User: The target is mannose-6-phosphate isomerase from Synechococcales, possibly just one domain of it.

Target sequence: MSNPLDLPSPTNPLTPQGTTRIRPWGRVTTLEEGQRYRINRVEIEPGHHISTQMHYHRSEHWIVVSGTAKVILSPTETLRVGGACAQRLRQAQGDTCQDEPKLLLQKQSTYVPMCTPHRIENPGAITLVLIEVQNGEYLGEDDIIRFGDAEDVSAKS

Starting minibinder: DDQDEFQEKVHRIFTEILEKSGLDEIEDAYDRLAERLGASNSELSDELRAILKALLIAARYLIEREQ

This is the structural model for those sequences.
């Protein structure tokens, strides 16, 4: 049985600004953290993106609460490198990328399994706000594999 | 594989709650999610608890914006 008094208040932030990390594309605020999970609010400014990342030891759920997310879960090739799992992005073919992006609207969500490269963009005109849940045995920042996308920063016109 | 099936079930039910429930039904939807998942897996796990908390957080944001 749930306890309504435990619900977060919309007028009171769950976490002070001191836990907010500012990035060129927006910000990430850690709302709660346990042994095997972390819950973040992720805010991505219009026309910005988080470059492609992958994690070996955690999965993620993304829930759109405001704005529109353009998500790319790229098919990947798994390479065996000295007993470690390695992945690389598939190259676009022809004039267009073969990977089809997925649009997530308000109230929609997606699951990102471990070892799955993922990219998220805000193609809209308002700030994209996500609730992100990370689940796994290890949530350290050194479990972030980046693929060297051209820019981590703004889309310029 | 049992874990993968469980995560897919959680995601499907979670999506149904977010897209189909009214804002005044969110607490009931939380209970329904826990019941549908917990009948066989009541000892799970910070992961399930985190997903349920995220659902409640997301619901609070949606309620605030729609009021």
């Amino acid at each position: 049985m749930s306890n309504p008094l435990d619900l977060p208040s919309p007028t009171n932030p769950l976490t002070p600004q001191g836990t907010t990390r500012i990035r060129p594309w927006g910000r990430v605020t850690t709302l709660e953290e346990g042994q095997r999970y972390r819950i973040n609010r992720v805010e991505i400014e219009p026309g910005h993106h988080i470059s492609t990342q992958m994690h070996y030891h955690r999965s993620e759920h993304w829930i759109v609460v405001s704005g529109t997310a353009k998500v790319i879960l790229s098919p990947t090739e798994t390479l065996r490198v000295g007993g470690a799992c390695a992945q690389r992005l598939r190259q676009a073919q022809g004039d267009t990328c073969q990977d089809e992006p997925k649009l997530l609207l308000q109230k929609q969500s997606t699951y990102v399994p471990m070892c799955t490269p993922h990219r998220i963009e805000n193609p809209g005109a308002i700030t994209l706000v996500l609730i992100e849940v990370q689940n796994g045995e290890y949530l350290g920042e050194d479990d972030i594999i980046r693929f060297g996308d051209a820019e981590d920063v703004s889309a310029k016109s | 594989d049992d874990q993968d099936e469980f995560q897919e079930k959680v995601h499907r039910i979670f999506t149904e709650i977010l897209e189909k429930s009214g804002l005044d039904e969110i607490e009931d939807a939380y209970d329904r999610l826990a019941e549908r998942l917990g009948a066989s897996n009541s000892e799970l796990s910070d992961e399930l608890r985190a997903i349920l908390k995220a659902l409640l957080i997301a619901a609070r944001y949606l309620i605030e914006r729609e009021q």

Advisor: All structures and binding effects here are computed, not measured.

User: What does Ala50Ser/Tyr61Glu/Leu62Ile do to the binder?

Advisor: Ala50 rests on target Tyr37, Tyr61 on target Val65, and Leu62 on target Val65, Gln106 and Lys107. The step is predicted to be beneficial and is carried forward. Those contacts persist, while Ser50 adds a hydrogen bond to target Asn135 and Glu61 a salt bridge to target Arg41. Both polar pairings plausibly help, though neither is isolated.

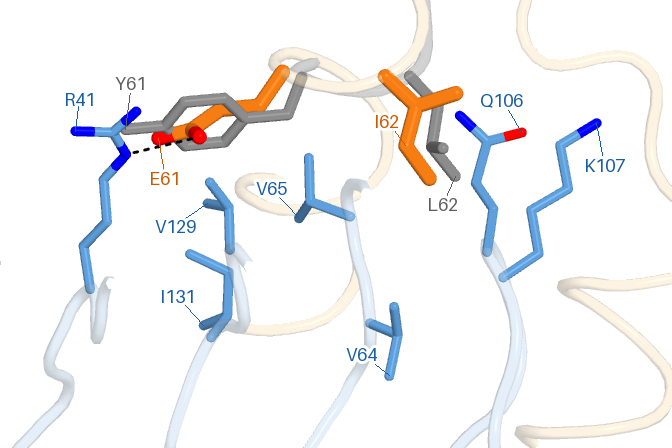
Leu62Ile and Tyr61Glu, old side chains gray and new ones orange, with target residues including Arg41, Val65 and Lys107 in blue. In every panel, a dashed line is a polar contact in that particular model; some don't hold up in repeat predictions, and the text doesn't count them.

User: What about His11Asp/Ile17Leu/Ser40Asn?

Advisor: Only His11 has a steady partner, target Ser109. Predicted to be beneficial, this becomes the best design so far. Asp11 merely grazes that serine, but binder Gln7 now hydrogen-bonds to its side chain and backbone, and binder Val10 meets target His61. The first helix may sit better, though no single mutation can be credited.

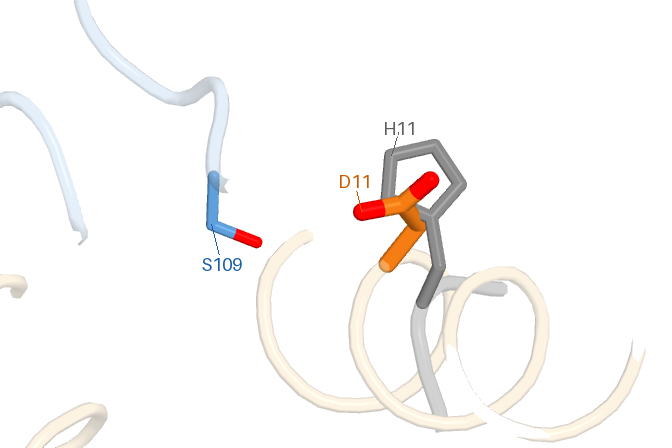
His11Asp beside target Ser109, with the old binder overlaid on the new pose.

User: And Leu18Ala?

Advisor: Leu18, on the first helix, lies against target Lys107. The mutation is predicted to be strongly deleterious and is dropped. No reliable binding arrangement emerges, perhaps because alanine is too short to cover the lysine's hydrocarbon stem.

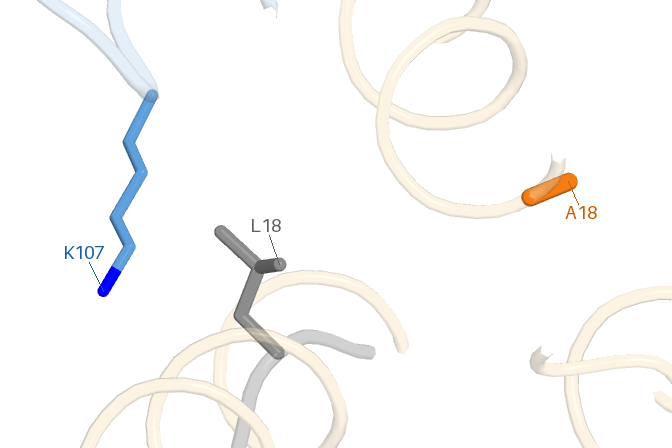
Leu18Ala near target Lys107, overlaid on the earlier pose.

User: How does Glu47Asp/Glu61Asp/Ile62Met fare?

Advisor: On the third helix, Glu47 hydrogen-bonds to target Ser59, Glu61 pairs with target Arg41, and Ile62 touches target Val65, Gln106 and Lys107. The step is predicted to be deleterious and is set aside. Asp47 trades its hydrogen bond for a salt bridge to target Arg36, while the other two keep their partners. The shorter acids or the flexible methionine may fit less well.

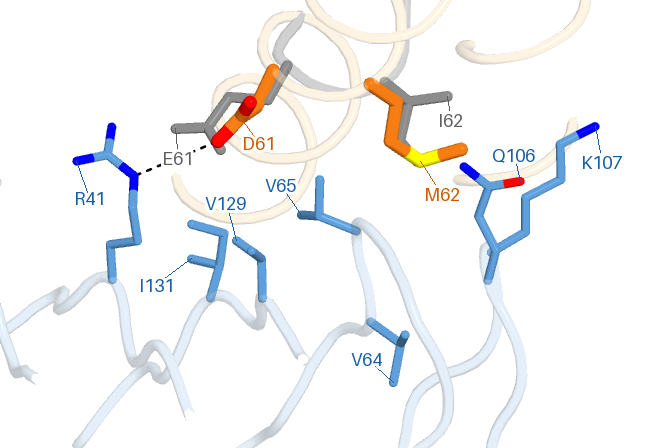
Ile62Met and Glu61Asp with target Arg41, Val65 and Lys107.

User: What happens with Glu61Thr?

Advisor: Glu61 forms the salt bridge to target Arg41. Threonine is predicted to be strongly deleterious, so glutamate stays. The binder has no dependable placement. A short, neutral side chain probably offers neither glutamate's charge pairing nor the original tyrosine's packing surface.

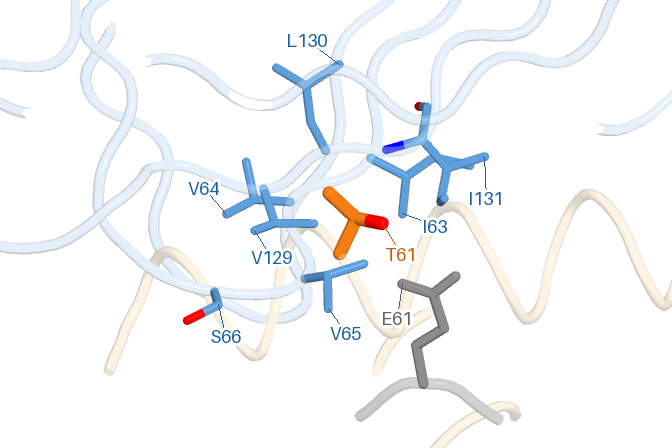
Glu61Thr on the earlier pose, near target Val65, Val129 and Ile131.

User: And Val10Tyr/Phe14Met/Glu61Asp?

Advisor: Val10 touches target His61, Phe14 spans target Ile63 and Lys107, and Glu61 pairs with target Arg41. This combination is predicted to be strongly deleterious and is discarded. Tyr10 hydrogen-bonds to the histidine and Asp61 keeps the bridge, but the binder shifts and Met14 lies on target Ser109 instead. Lost hydrogen bonds to target Ser109 and Ser59 may outweigh the new one.

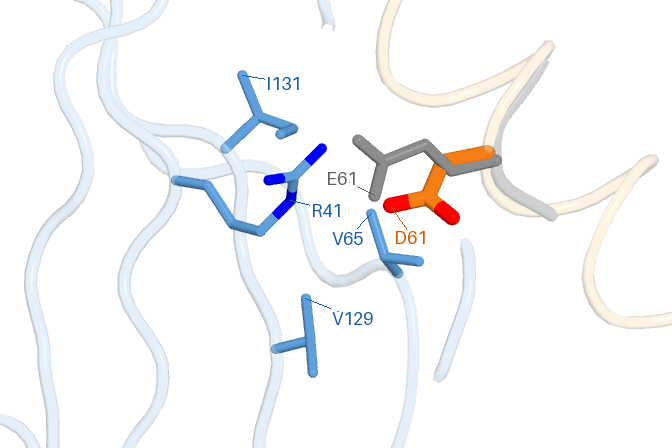
Glu61Asp with target Arg41 and Val65.

User: What does Tyr30Leu/Leu55Lys/Ala58Leu do?

Advisor: Tyr30 has no lasting target contact, Leu55 meets target Ile63, and Ala58 meets target Ile63 and Ile131. The step is predicted to be strongly deleterious and is not kept. Leu58 touches target Ile63 and Val65, but Leu30 and Lys55 have no steady partner, and binder Phe14 leaves target Ile63. Added charge or bulk probably disturbs this hydrophobic patch.

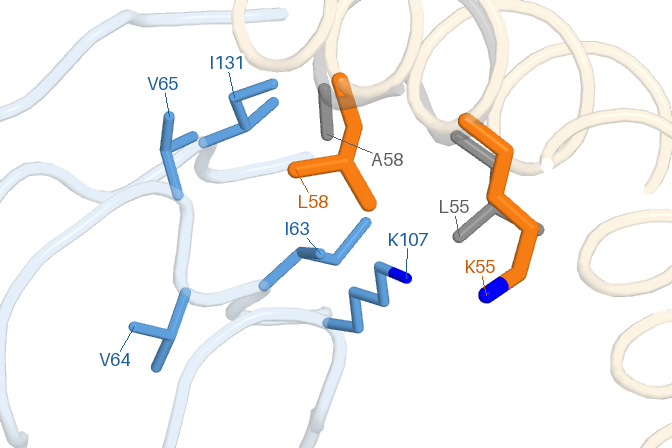
Ala58Leu and Leu55Lys with target Ile63, Val65 and Ile131.

User: How about Leu18His/Ile57Val/Glu61Asn?

Advisor: Leu18 contacts target Lys107, Ile57 sits among target Leu31, Ile39 and Ile131, and Glu61 pairs with target Arg41. Predicted to be strongly deleterious, the set is dropped. No trustworthy complex is found. Reduced hydrophobic surface and the missing charge could both contribute.

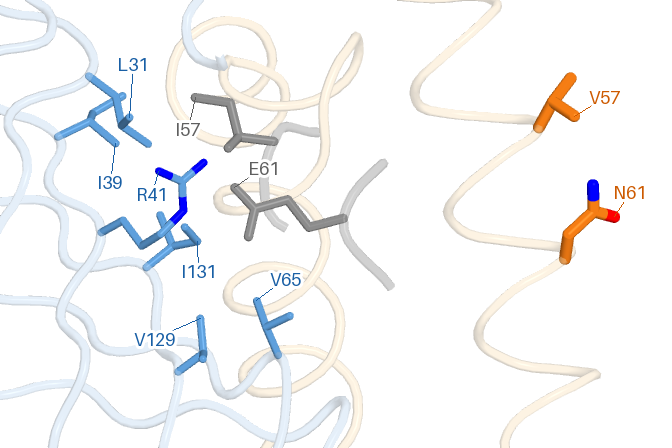
Glu61Asn and Ile57Val on the earlier pose, near target Leu31, Ile39 and Arg41.

User: And Gln7Glu/Tyr30Thr/Arg65Trp?

Advisor: Gln7 hydrogen-bonds to target His61 and Ser109, Tyr30 has no steady partner, and binder Arg65 lies on target Val65 and Ser66. The step is predicted to be strongly deleterious and is rejected. Glu7 and Thr30 make no lasting target contact, and Trp65 only brushes target Ser66. Glutamate lacks glutamine's hydrogen-bond donor, which is one possible cause.

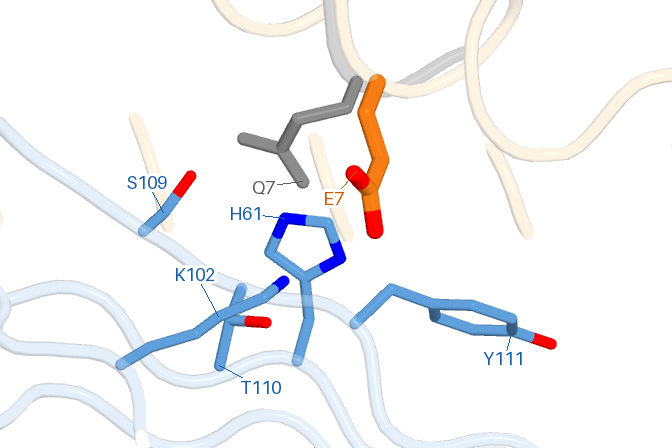
Gln7Glu with target His61, Ser109 and Tyr111.

User: What about Glu61Arg?

Advisor: Glu61 offsets the positive charge of target Arg41. Reversing it is predicted to be strongly deleterious, and glutamate remains. The binder cannot be placed with confidence, plausibly because repulsion replaces attraction.

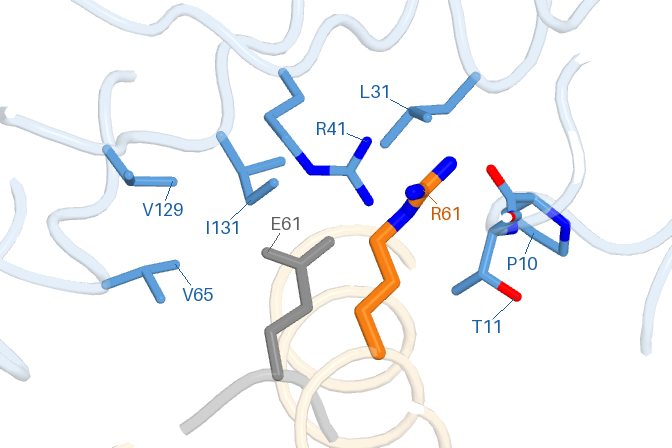
Glu61Arg on the earlier pose, near target Leu31, Arg41 and Val65.

User: What does Glu64Ala do?

Advisor: Glu64, on the third helix, has no steady contact with the target. The mutation is predicted to be beneficial and joins the best design so far. Ala64 has none either, so the contacts do not explain the gain, although alanine generally favors helices.

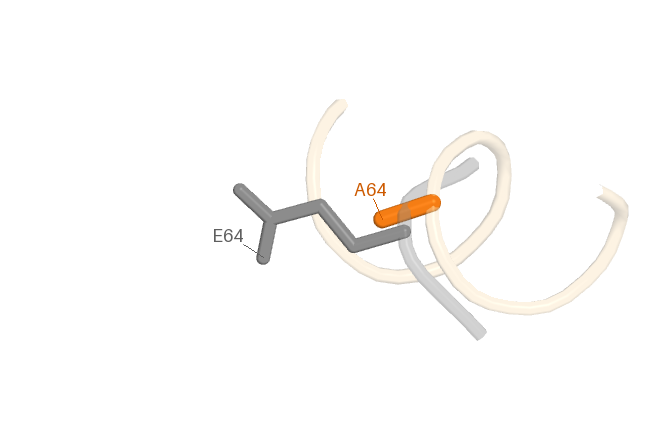
Glu64Ala, with no target residue close enough to draw.

User: And Phe14Leu?

Advisor: Phe14 rests against target Ile63 and Lys107. Leucine is predicted to be deleterious and is not adopted. It keeps only the lysine contact, suggesting that the larger ring is needed to reach both.

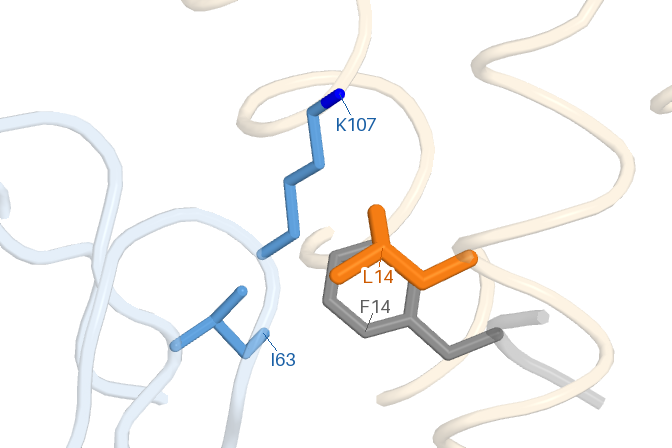
Phe14Leu with target Ile63 and Lys107.

User: How does Arg65Ala fare?

Advisor: Binder Arg65 touches target Val65 and Ser66, close to the like charge of target Arg41. The change is predicted to be neutral, so arginine stays. Ala65 has no steady partner, and lost packing may cancel relief from repulsion.

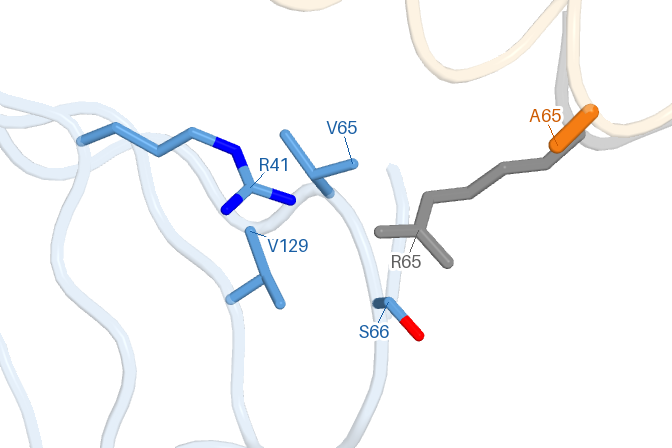
Arg65Ala with target Arg41, Val65 and Ser66.

User: What about Gln7Ile?

Advisor: Gln7 hydrogen-bonds to the target's His61 and Ser109 side chains and its backbone at Ser109 and Tyr111. Isoleucine is predicted to be strongly deleterious and is dropped. Ile7 disengages, and binder Gln3, Val10 and Phe14 lose contacts too. This suggests the amide anchors the first helix through bonds a hydrocarbon cannot make.

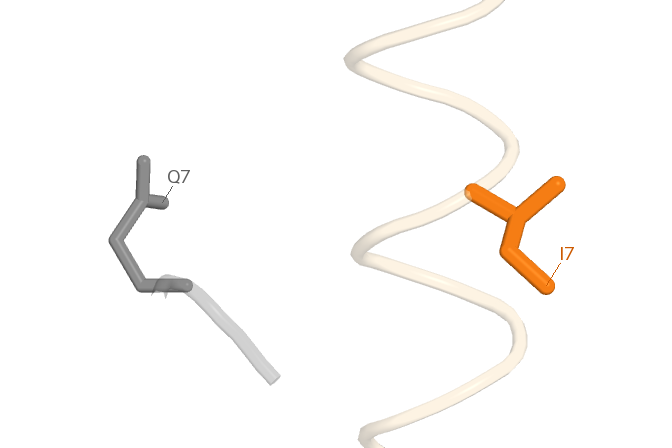
Gln7Ile, with the old binder overlaid on the new pose and no target residue near enough to draw.

User: And Glu66Trp?

Advisor: Glu66, near the binder's end, forms a salt bridge with target Lys107. The mutation is predicted to be strongly deleterious and is discarded. Trp66 lies against the lysine, and the binder shifts. Aromatic packing apparently cannot replace the charge pair.

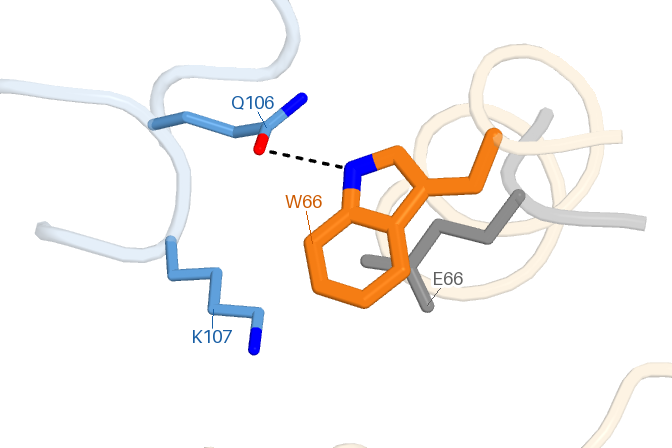
Glu66Trp with target Gln106 and Lys107.

User: What happens with Gln7Thr?

Advisor: Gln7 holds the hydrogen bonds to target His61, Ser109 and Tyr111. Threonine is predicted to be strongly deleterious, so glutamine stays. Thr7 only skims target Ser109, Thr110 and Tyr111. Polarity seems insufficient without glutamine's reach and its ability to donate and accept at separate atoms.

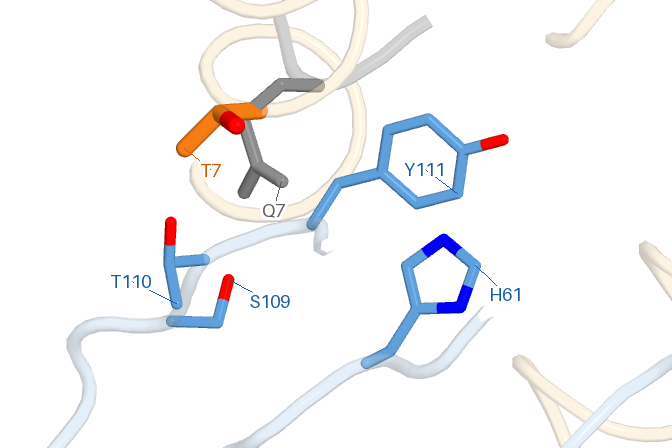
Gln7Thr with target His61, Ser109, Thr110 and Tyr111.

User: And Arg65His?

Advisor: Binder Arg65 still lies on target Val65 and Ser66, near target Arg41. Histidine is predicted to be neutral, leaving the best design so far unchanged. Like alanine, it makes no steady contact, so this position probably contributes little overall.

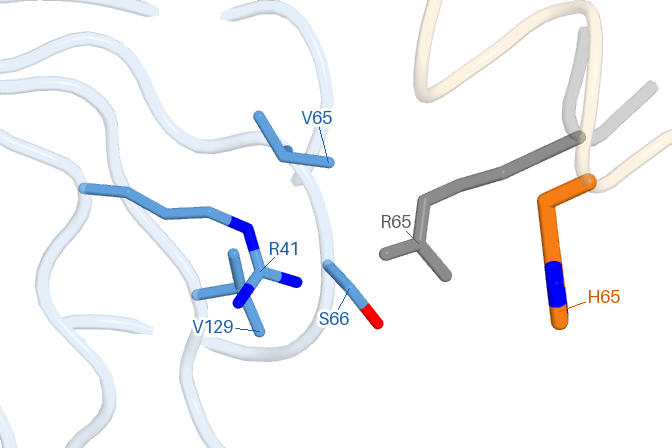
Arg65His with target Arg41, Val65 and Ser66.

User: What does Asp46Pro do?

Advisor: Asp46, early in the third helix, just grazes target Asn135. Proline is predicted to be beneficial and is carried forward. Its contact is equally faint and does not explain the gain. Proline often suits a helix's first turn and may stiffen this one.

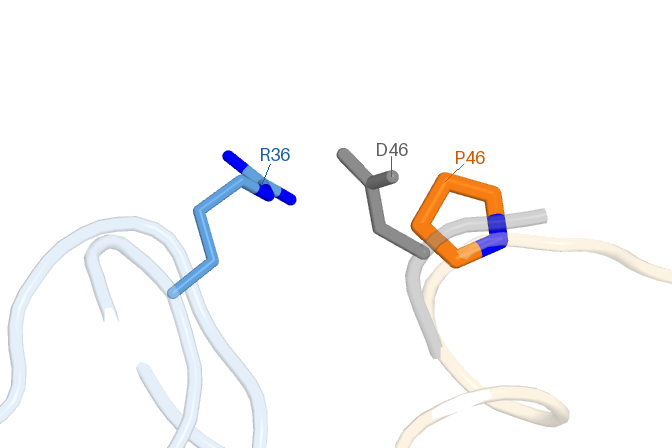
Asp46Pro with target Arg36.

User: How about Phe14Tyr/Ala54Lys/Ala58Leu?

Advisor: Phe14 touches target Ile63 and Lys107, Ala54 target Ile39, and Ala58 target Ile63. The step is predicted to be strongly deleterious and is rejected. No reliable pose results. Larger residues may crowd the two alanine sites, though the tyrosine's hydroxyl could also matter.

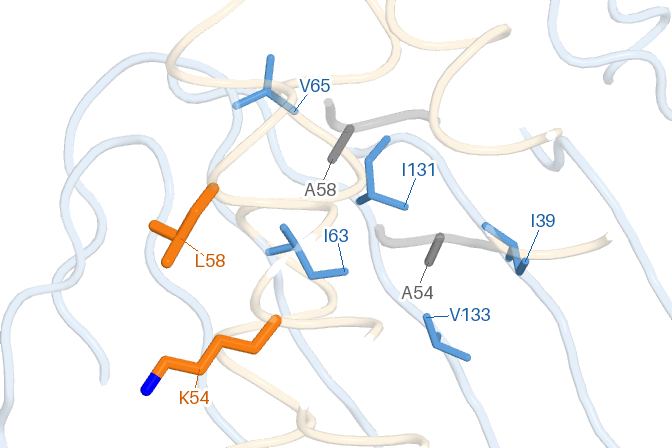
Ala54Lys and Ala58Leu on the earlier pose, near target Ile39, Ile63 and Ile131.

User: Which design is best overall, and what does this target want?

Advisor: The best carries His11Asp/Ile17Leu/Ser40Asn/Asp46Pro/Ala50Ser/Tyr61Glu/Leu62Ile/Glu64Ala. It is predicted to bind far better than the start, with a confidently modelled interface.

Its sequence: DDQDEFQEKVDRIFTELLEKSGLDEIEDAYDRLAERLGANNSELSPELRSILKALLIAAREIIAREQ

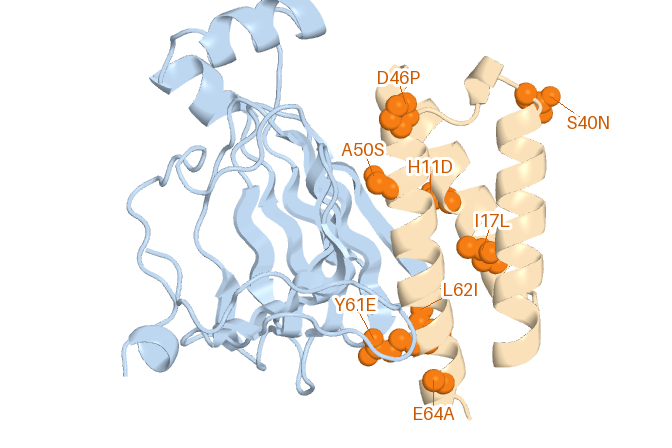
The final complex, target pale blue and binder pale orange, with side chains that differ from the start as orange spheres.

On the binder's first helix, the predictions favor Gln7 for hydrogen bonds to target His61, Ser109 and Tyr111, an aromatic Phe14 across target Ile63 and Lys107, and a hydrophobic Leu18 against that lysine.

On the third helix, they favor small Ala54 and Ala58 with hydrophobic Leu55, Ile57 and Ile62 over the target's Leu31, Ile39, Ile63, Val65 and Ile131, though that evidence comes from combined mutations. Polar partners surround this patch: binder Glu61, Glu66 and Lys53 pair with target Arg41, Lys107 and Glu32, while binder Glu47 and Ser50 hydrogen-bond to target Ser59 and Asn135. Binder Pro46 and Ala64 are favored with little or no contact, and position 65 tolerates alanine or histidine.

In the binder, the predictions argue against replacing Gln7, shrinking Phe14 or Leu18, removing the negative charge at 61 or 66, and adding bulk or charge at 54, 55 and 58.